# Substitutions in a minibinder against an FHA domain

The target is an FHA domain-containing protein from Actinomycetota.

Target sequence: MEQEDGQRDLTRTINMGSLRPVSDQLSLLLDKTSQEERDVINALGEGSAMLISLSGPGKGARFLINSDRTVIGRAVESDIFLDDVTVSRKHAEVIRSGKSYSFKDSGSLNGTYLDGKISEQGQLHDGSELHIGKYRLHFFIGGRVRG

Starting binder: PSAPERMRSIINDLKILLKTDKKAFKKKLKEHRKEFQEIYMENLDKLEEFRELTREMQEVIDEYEDQ

A model of the two together, with the target as the first chain:
């Protein structure tokens, strides 16, 4: 457990066999990263985050998120410019509110997928996957200590 | 009809509505988006076959948004 003691949810029990802890999922994802990628992720300052393509089309692309609103799309004025026909001109936004991050689909043609499920919006956690067009992007939050 | 034939039919319907009835365009786009997303998910291994149809659909949407 890397969270503070006071972060317990109602009714949940520790180590339920049918649930995979968040730290296990993140550890498996970090095992896919190169040392260079881990160095970049670990160097992220508090208040920043990053979307990284770790596999598939566009592998190696890195997109810094350092604003309260970051627009993702095929339009050249996008904050994260994904130049492929599978991405809508205004596809999605990442929203930073305090220390929390979320995304919102902007009415994209192909949809936005959070951890494999199409969603209009959702919370982003360390290690979340956003699938946008042909891109599979993994989300990492700055100011965290990771193994 | 095949997935390309269904995508072409959707694109043609929307092109007509873009010129004639923008309110109907918006409603039909929302309905057709779901079908496009289903086709996209079913055909991930053949995405190159659908690139031109996807481009055409994005162009129709882009034109609508520019108005």
């Amino acid at each position: 457990m890397e969270q503070e003691d006071g972060q317990r949810d109602l009714t949940r029990t520790i180590n339920m066999g049918s649930l995979r802890p968040v730290s296990d999922q993140l550890s498996l994802l970090l095992d896919k990263t190169s040392q260079e990628e881990r160095d970049v992720i670990n160097a992220l300052g508090e208040g920043s985050a990053m979307l990284i393509s770790l596999s598939g089309p566009g592998k190696g692309a890195r997109f810094l998120i350092n604003s309260d609103r970051t627009v993702i799309g095929r339009a050249v004025e996008s904050d994260i410019f994904l130049d492929d026909v599978t991405v809508s001109r205004k596809h999605a936004e990442v929203i930073r509110s305090g220390k929390s991050y979320s995304f919102k689909d902007s009415g994209s043609l192909n949809g936005t997928y959070l951890d494999g499920k199409i969603s209009e919006q959702g919370q982003l956690h360390d290690g979340s996957e956003l699938h946008i067009g042909k891109y599979r992007l993994h989300f990492f939050i700055g100011g965290r200590v990771r193994g | 009809p095949s997935a390309p034939e269904r995508m072409r039919s959707i694109i043609n319907d929307l092109k007509i509505l873009l010129k004639t009835d923008k309110k109907a365009f918006k409603k039909k786009l929302k309905e057709h988006r779901k079908e496009f997303q289903e086709i996209y998910m079913e055909n991930l291994d053949k995405l190159e076959e659908f690139r031109e149809l996807t481009r055409e659909m994005q162009e129709v949407i882009d034109e609508y948004e520019d108005q």

All structures and binding changes here come from prediction, not from laboratory measurement.

1. Would you expect R55S/D66F to push the binder's affinity up or down? Down, the prediction says. Both sites lie in the binder's third helix. R55 rests against the target's V85, which the short serine hardly reaches, and phenylalanine cannot keep D66's salt bridge to the target's R89. The binder's R51 and E65 also lose salt bridges, perhaps outweighing new packing elsewhere. The starting design remains the running best.

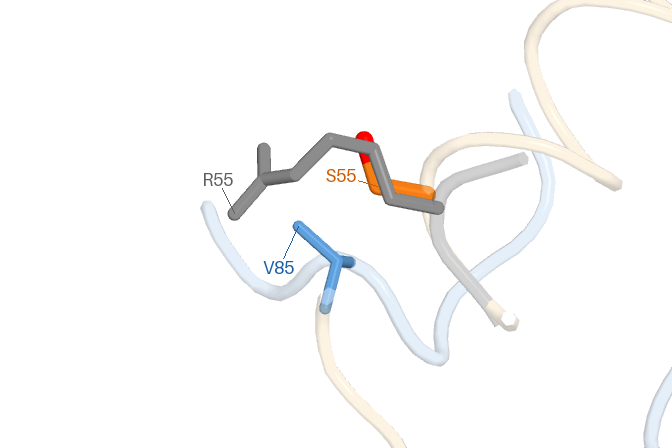
R55S beside the target's V85, with the old side chain gray, the new one orange and target residues blue. Only one of the repeated predictions is pictured each time, with dashes for its possible hydrogen bonds; some don't hold up in repeat predictions, and the text doesn't count them.

2. Is the E65Y/D66W variant worth synthesizing for tighter binding? No, it is predicted to bind far worse. Both acids, near the binder's C-terminus, pair with the target's R89, while neither aromatic replacement finds a steady contact. That arginine seems to favor negative charge over bulk.

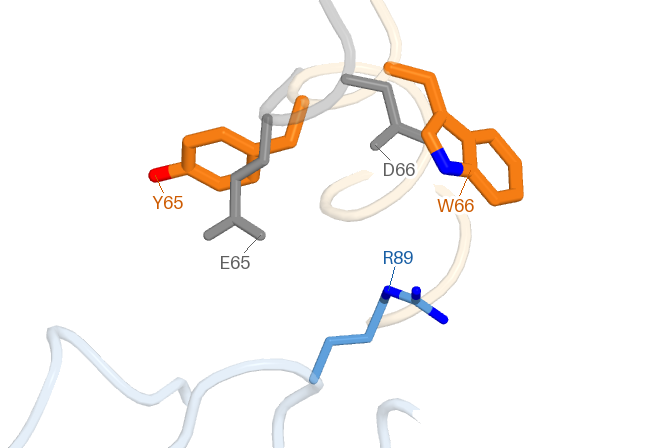
E65Y and D66W with the target's R89.

3. For binding, is R33Y/R55Q an upgrade or a downgrade? A predicted downgrade. R33, in the binder's second helix, forms salt bridges with the target's D105 and E120. Tyrosine hydrogen-bonds to the backbone of the target's G107 and touches L109, but has no charge to offer the acids. Q55 still meets the target's V85, so position 33 is the likelier cause.

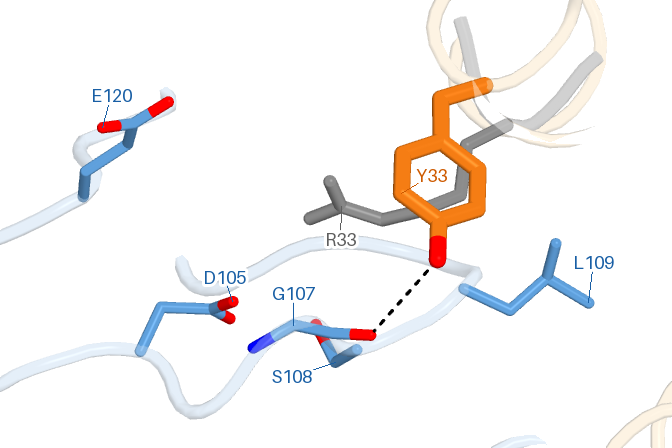
R33Y with the target's D105, G107, S108, L109 and E120.

4. In which direction does Y40I/R51N push binding? Steeply downward in the model, which cannot place this variant with confidence. The binder's Y40, in the second helix, lies against the target's N110 and hydrogen-bonds to the G133 backbone, while its R51 pairs with the target's D84. Isoleucine has no hydroxyl and asparagine no charge, so either loss could matter.

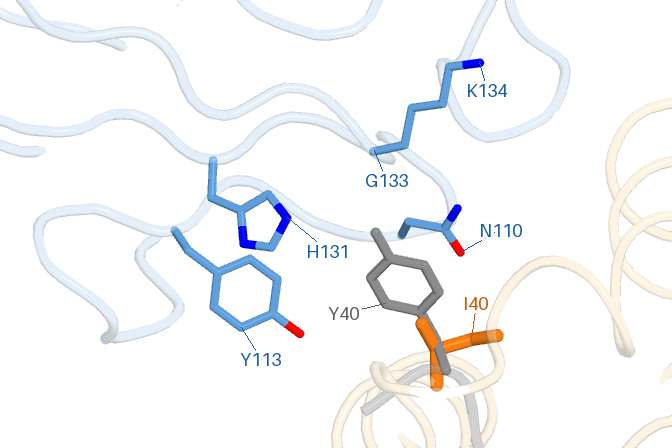
Y40I with the target's N110, Y113, H131, G133 and K134.

5. Is R55Y/D66Y a stronger or weaker binder than the running best? Much weaker, by prediction, with no reliable bound arrangement. The tyrosines replace a flexible side chain on the target's V85 and an acid paired with its R89, but the new contacts are unknown.

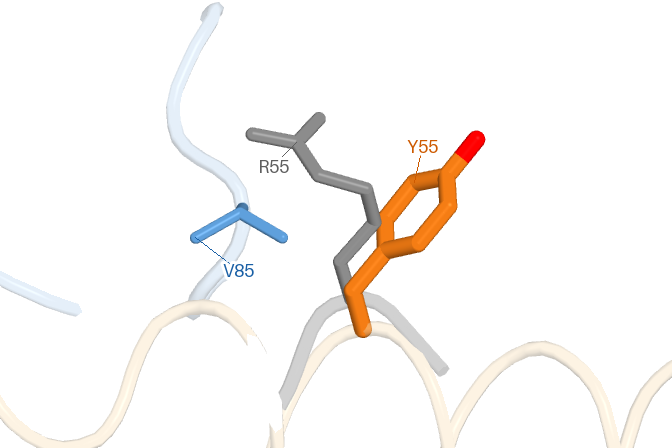
R55Y beside the target's V85.

6. Do you think L44F/T54I moves affinity up or down? Up, according to the model. L44, in a binder loop, has no steady contact, whereas phenylalanine reaches the target's H131. In the third helix, T54 sits on the target's V85 and isoleucine settles against T86. The binder's Q37 also gains contacts with the target's S108 and L109. Larger nonpolar side chains may fill the interface better, though neither can be credited alone. Both carry forward in the new running best.

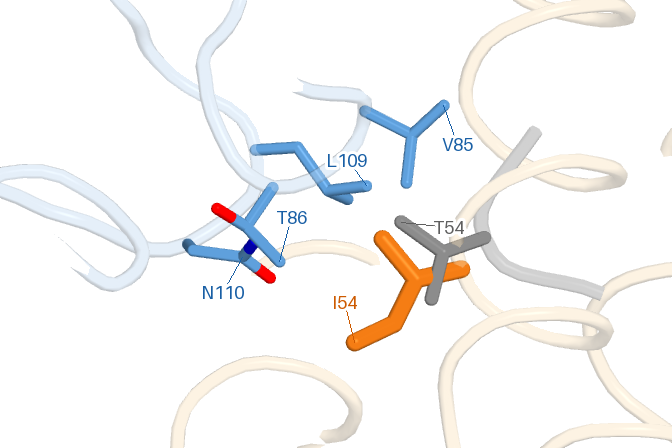
T54I with the target's V85, T86, L109 and N110.

7. Would R33S/R51Q be worth making if the goal is tighter binding? No, its computed binding is far poorer. Serine keeps none of R33's contacts, including the salt bridges to the target's D105 and E120. Glutamine gives up R51's bridge to the target's D84 and only brushes V85. Both arginines go at once, so their shares of the loss are unclear.

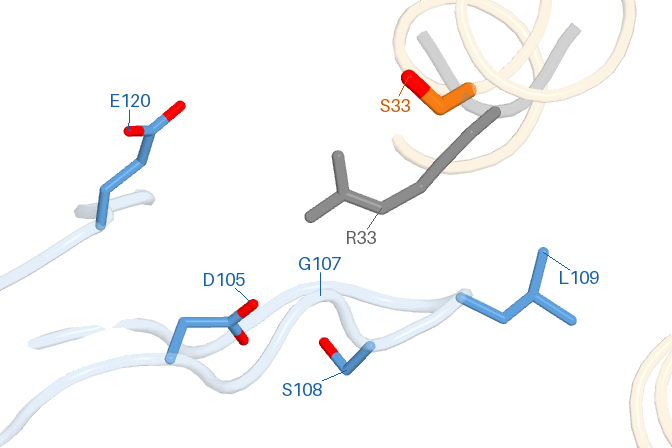
R33S with the target's D105, G107, S108, L109 and E120.

8. Is D62N/E65M a step up or a step down? A step down in predicted binding. D62, in the binder's third helix, bridges to the target's R74 and R89. Asparagine still hydrogen-bonds to R89 but loses both charge pairs, and methionine merely grazes the arginine that E65 pairs with. Neutral groups appear to be poor substitutes here.

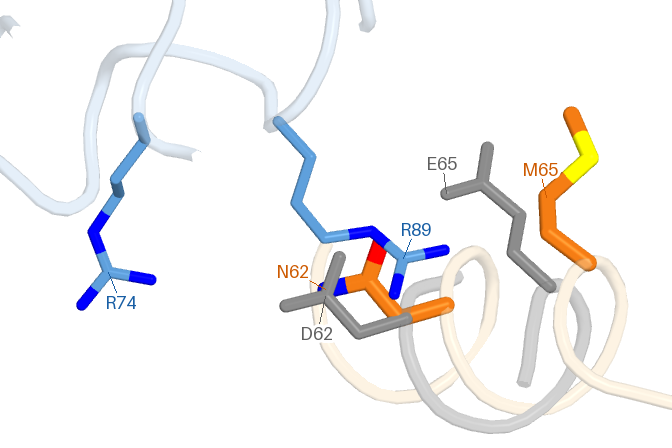
D62N and E65M with the target's R74 and R89.

9. Which way does I61L/E65Q push binding? Nowhere much; the prediction stays about level. Leucine covers the target's L109 as isoleucine does, while glutamine trades E65's salt bridge for faint contact with the target's R89 and G107. That bridge may be dispensable, or changes elsewhere may offset it, such as a new hydrogen bond from the binder's Q58 to the target's S88. The running best is unchanged.

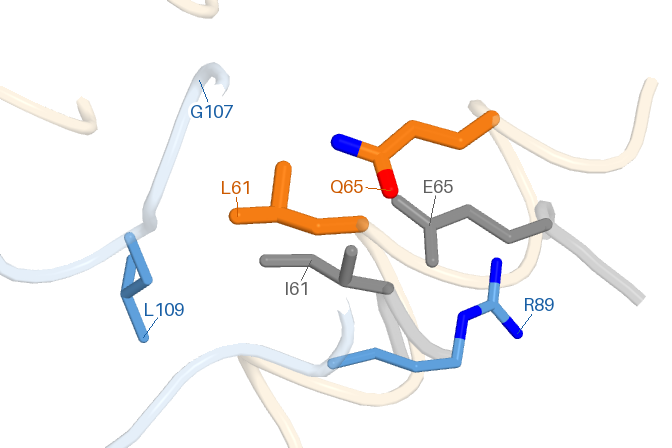
I61L and E65Q with the target's R89, G107 and L109.

10. Is R55E/M57W stronger or weaker than the running best? Far weaker in the model, which finds no trustworthy pose. The binder's M57 lies against the target's L109, where a rigid tryptophan might not fit. R55E also reverses a charge beside the target's V85. Both explanations remain guesses.

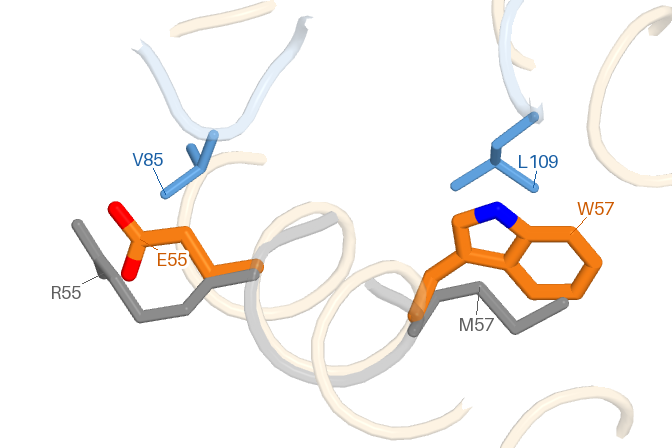
R55E and M57W overlaid on the running best's pose, with the target's V85 and L109.

11. What is your guess for L47M/R55Y, affinity up or down? Sharply down, as computed. In the running best, L47 of the third helix touches the target's T86 and K134, but methionine holds neither. Y55 keeps the contact with the target's V85. The lost leucine packing is the visible change, although the tyrosine may share the blame.

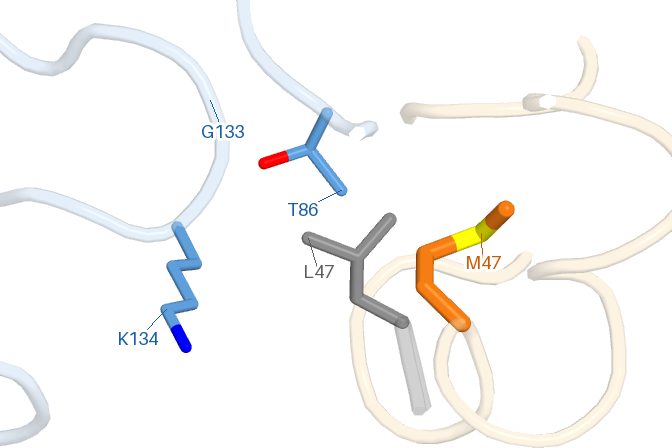
L47M with the target's T86, G133 and K134.

12. Does R51H/D66Y merit synthesis as a tighter binder? No, it is expected to bind much worse. Histidine rests on the target's V85 instead of pairing with D84, and tyrosine replaces D66's salt bridge to the target's R89 with a hydrogen bond and packing. The binder's D62 loses its bridge to R89 too, so these new contacts probably make up for too little.

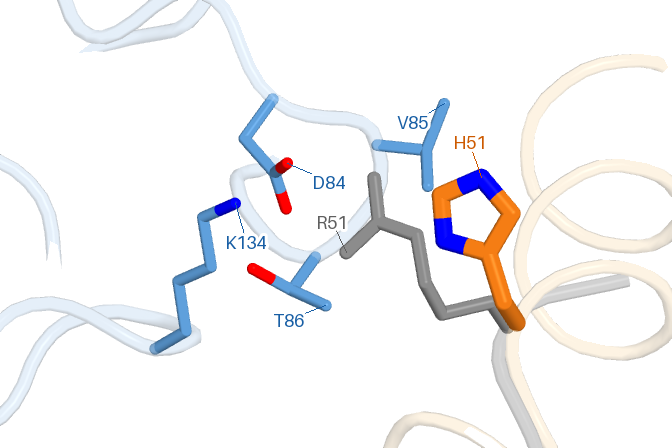
R51H with the target's D84, V85, T86 and K134.

13. Is E48F/D62N an upgrade or a downgrade? A downgrade, the model suggests. The binder's E48 only skims the target's K134, and phenylalanine makes no lasting contact. N62 again lacks the salt bridges to the target's R74 and R89, and the binder's R33 loses several contacts. Both variants containing D62N decline, which hints that this charge matters.

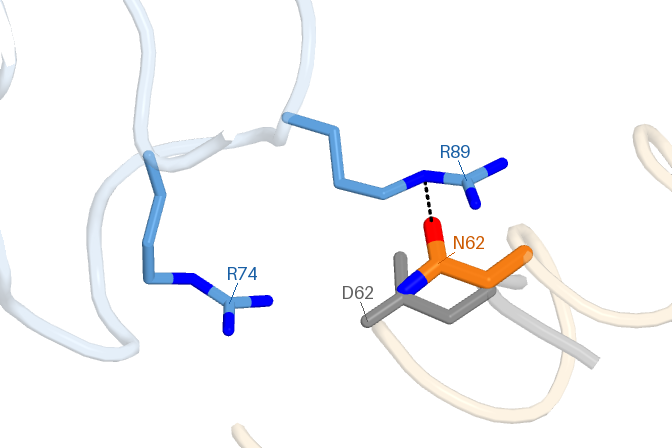
D62N with the target's R74 and R89.

14. Where does I54F/Q58T take binding? A long way downward, in the prediction. Phenylalanine keeps I54's contact with the target's T86 and adds N110. However, Q58, in the binder's third helix, hydrogen-bonds to the backbone of the target's V85 and V87, and threonine keeps neither bond. It is probably too short, though the bulkier F54 could also disturb the fit.

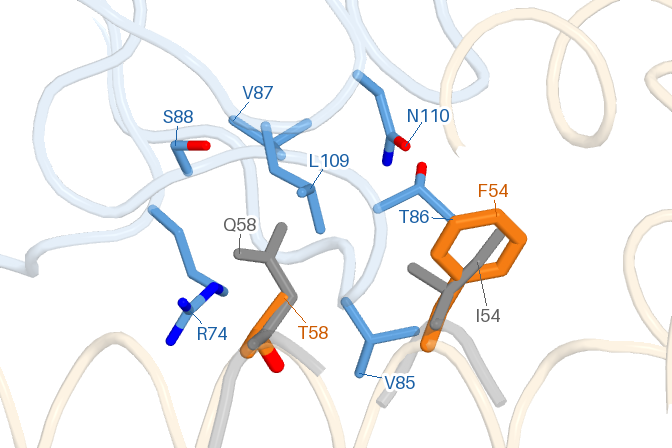
I54F and Q58T with the target's R74, V85, T86, V87, S88, L109 and N110.

15. Against the running best, is R33T/Q58I stronger or weaker? Predicted to be far weaker, with its placement uncertain. Threonine cannot form R33's salt bridges to the target's D105 and E120, and isoleucine has no amide for Q58's backbone bonds. Both interface helices plausibly lose an anchor.

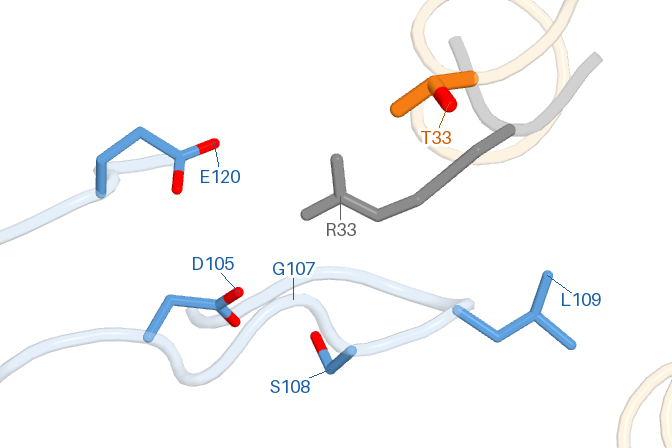
R33T overlaid on the running best's pose, with the target's D105, G107, S108, L109 and E120.

16. Would you say R33F/Q58E raises or lowers affinity? It lowers predicted affinity greatly, and no dependable pose emerges. Phenylalanine offers the target's acids no positive charge. Glutamate matches glutamine's length but cannot donate hydrogen bonds to backbone carbonyls, so shape alone may not suffice at the binder's position 58.

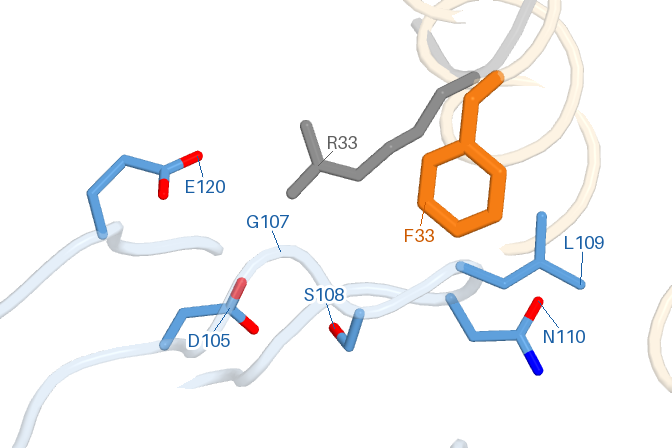
R33F overlaid on the running best's pose, with the target's D105, G107, S108, L109, N110 and E120.

17. Is F44L/L47G worth synthesizing for a firmer hold? No, modelled binding falls a long way. Returning to leucine at 44 removes the contact with the target's H131, and glycine leaves nothing to meet its T86 and K134. Glycine might also loosen the binder's third helix.

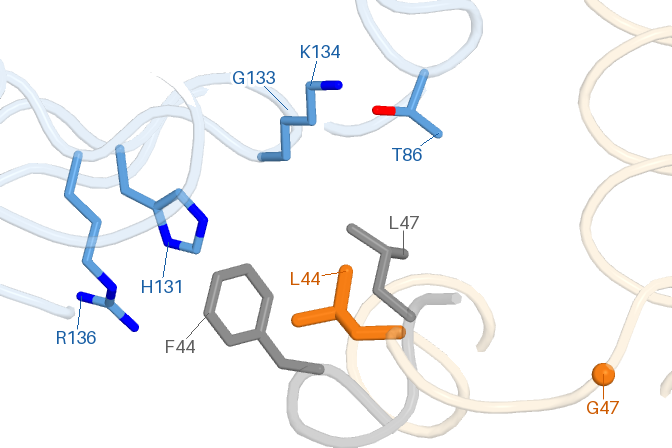
F44L and L47G with the target's T86, H131, G133, K134 and R136.

18. For binding, is I10M/R51L an upgrade or a downgrade? A predicted upgrade. Position 10, in the binder's first helix, has no steady target contact before or after. Leucine at 51 gives up the salt bridge to the target's D84, removes a positive charge near its K134, and lightly touches V85 and T86. The binder's L47 also loses its packing. Relief of repulsion might help, but the paired variants with N, Q or H here all fare far worse, and the contacts do not explain the gain. Both substitutions carry forward.

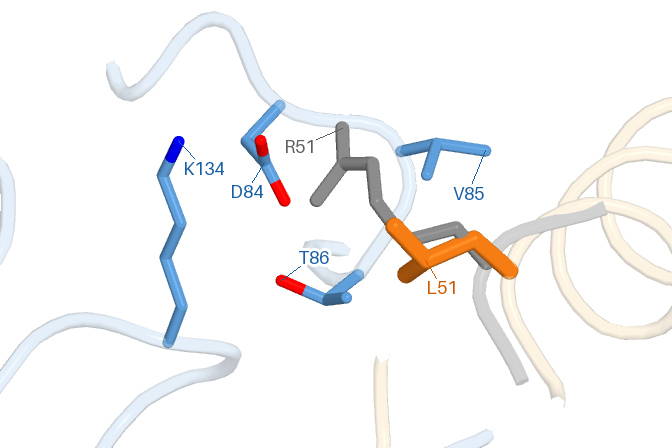
R51L with the target's D84, V85, T86 and K134.

The overall best carries I10M/L44F/R51L/T54I. It has a confidently modelled interface and is predicted to bind far better than the starting design.

Final binder: PSAPERMRSMINDLKILLKTDKKAFKKKLKEHRKEFQEIYMENFDKLEEFLELIREMQEVIDEYEDQ

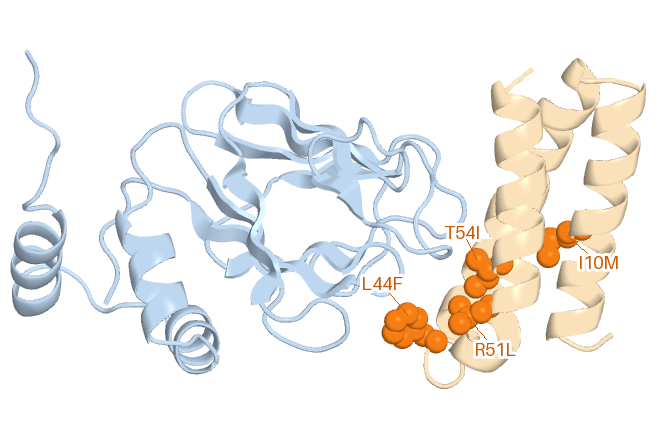
The final complex, with the target pale blue, the binder pale orange and side chains that differ from the start as orange spheres.

What does this target want from a binder? Substitutions always come in pairs here, so each preference is an inference. The predictions favor a long cation at binder position 33 for the target's D105 and E120, glutamine at 58 for the V85 and V87 backbone, and acids at 62 and 66 for R89, with 62 also reaching R74. The acid at 65 looks more negotiable. The best design also keeps Q37 and Y40, which hydrogen-bond to the target's backbone.

Around these polar anchors, the predictions favor nonpolar packing: binder F36, M57 and I61 on the target's L109, M41 on Y113, F44 on H131, and I54 on V85 and T86. Binder R55 stays against V85, while leucine can replace the salt-bridging arginine at 51. The predictions argue against replacing R33, Q58 or D62, putting aromatics at 66, or swapping L47 for methionine or glycine.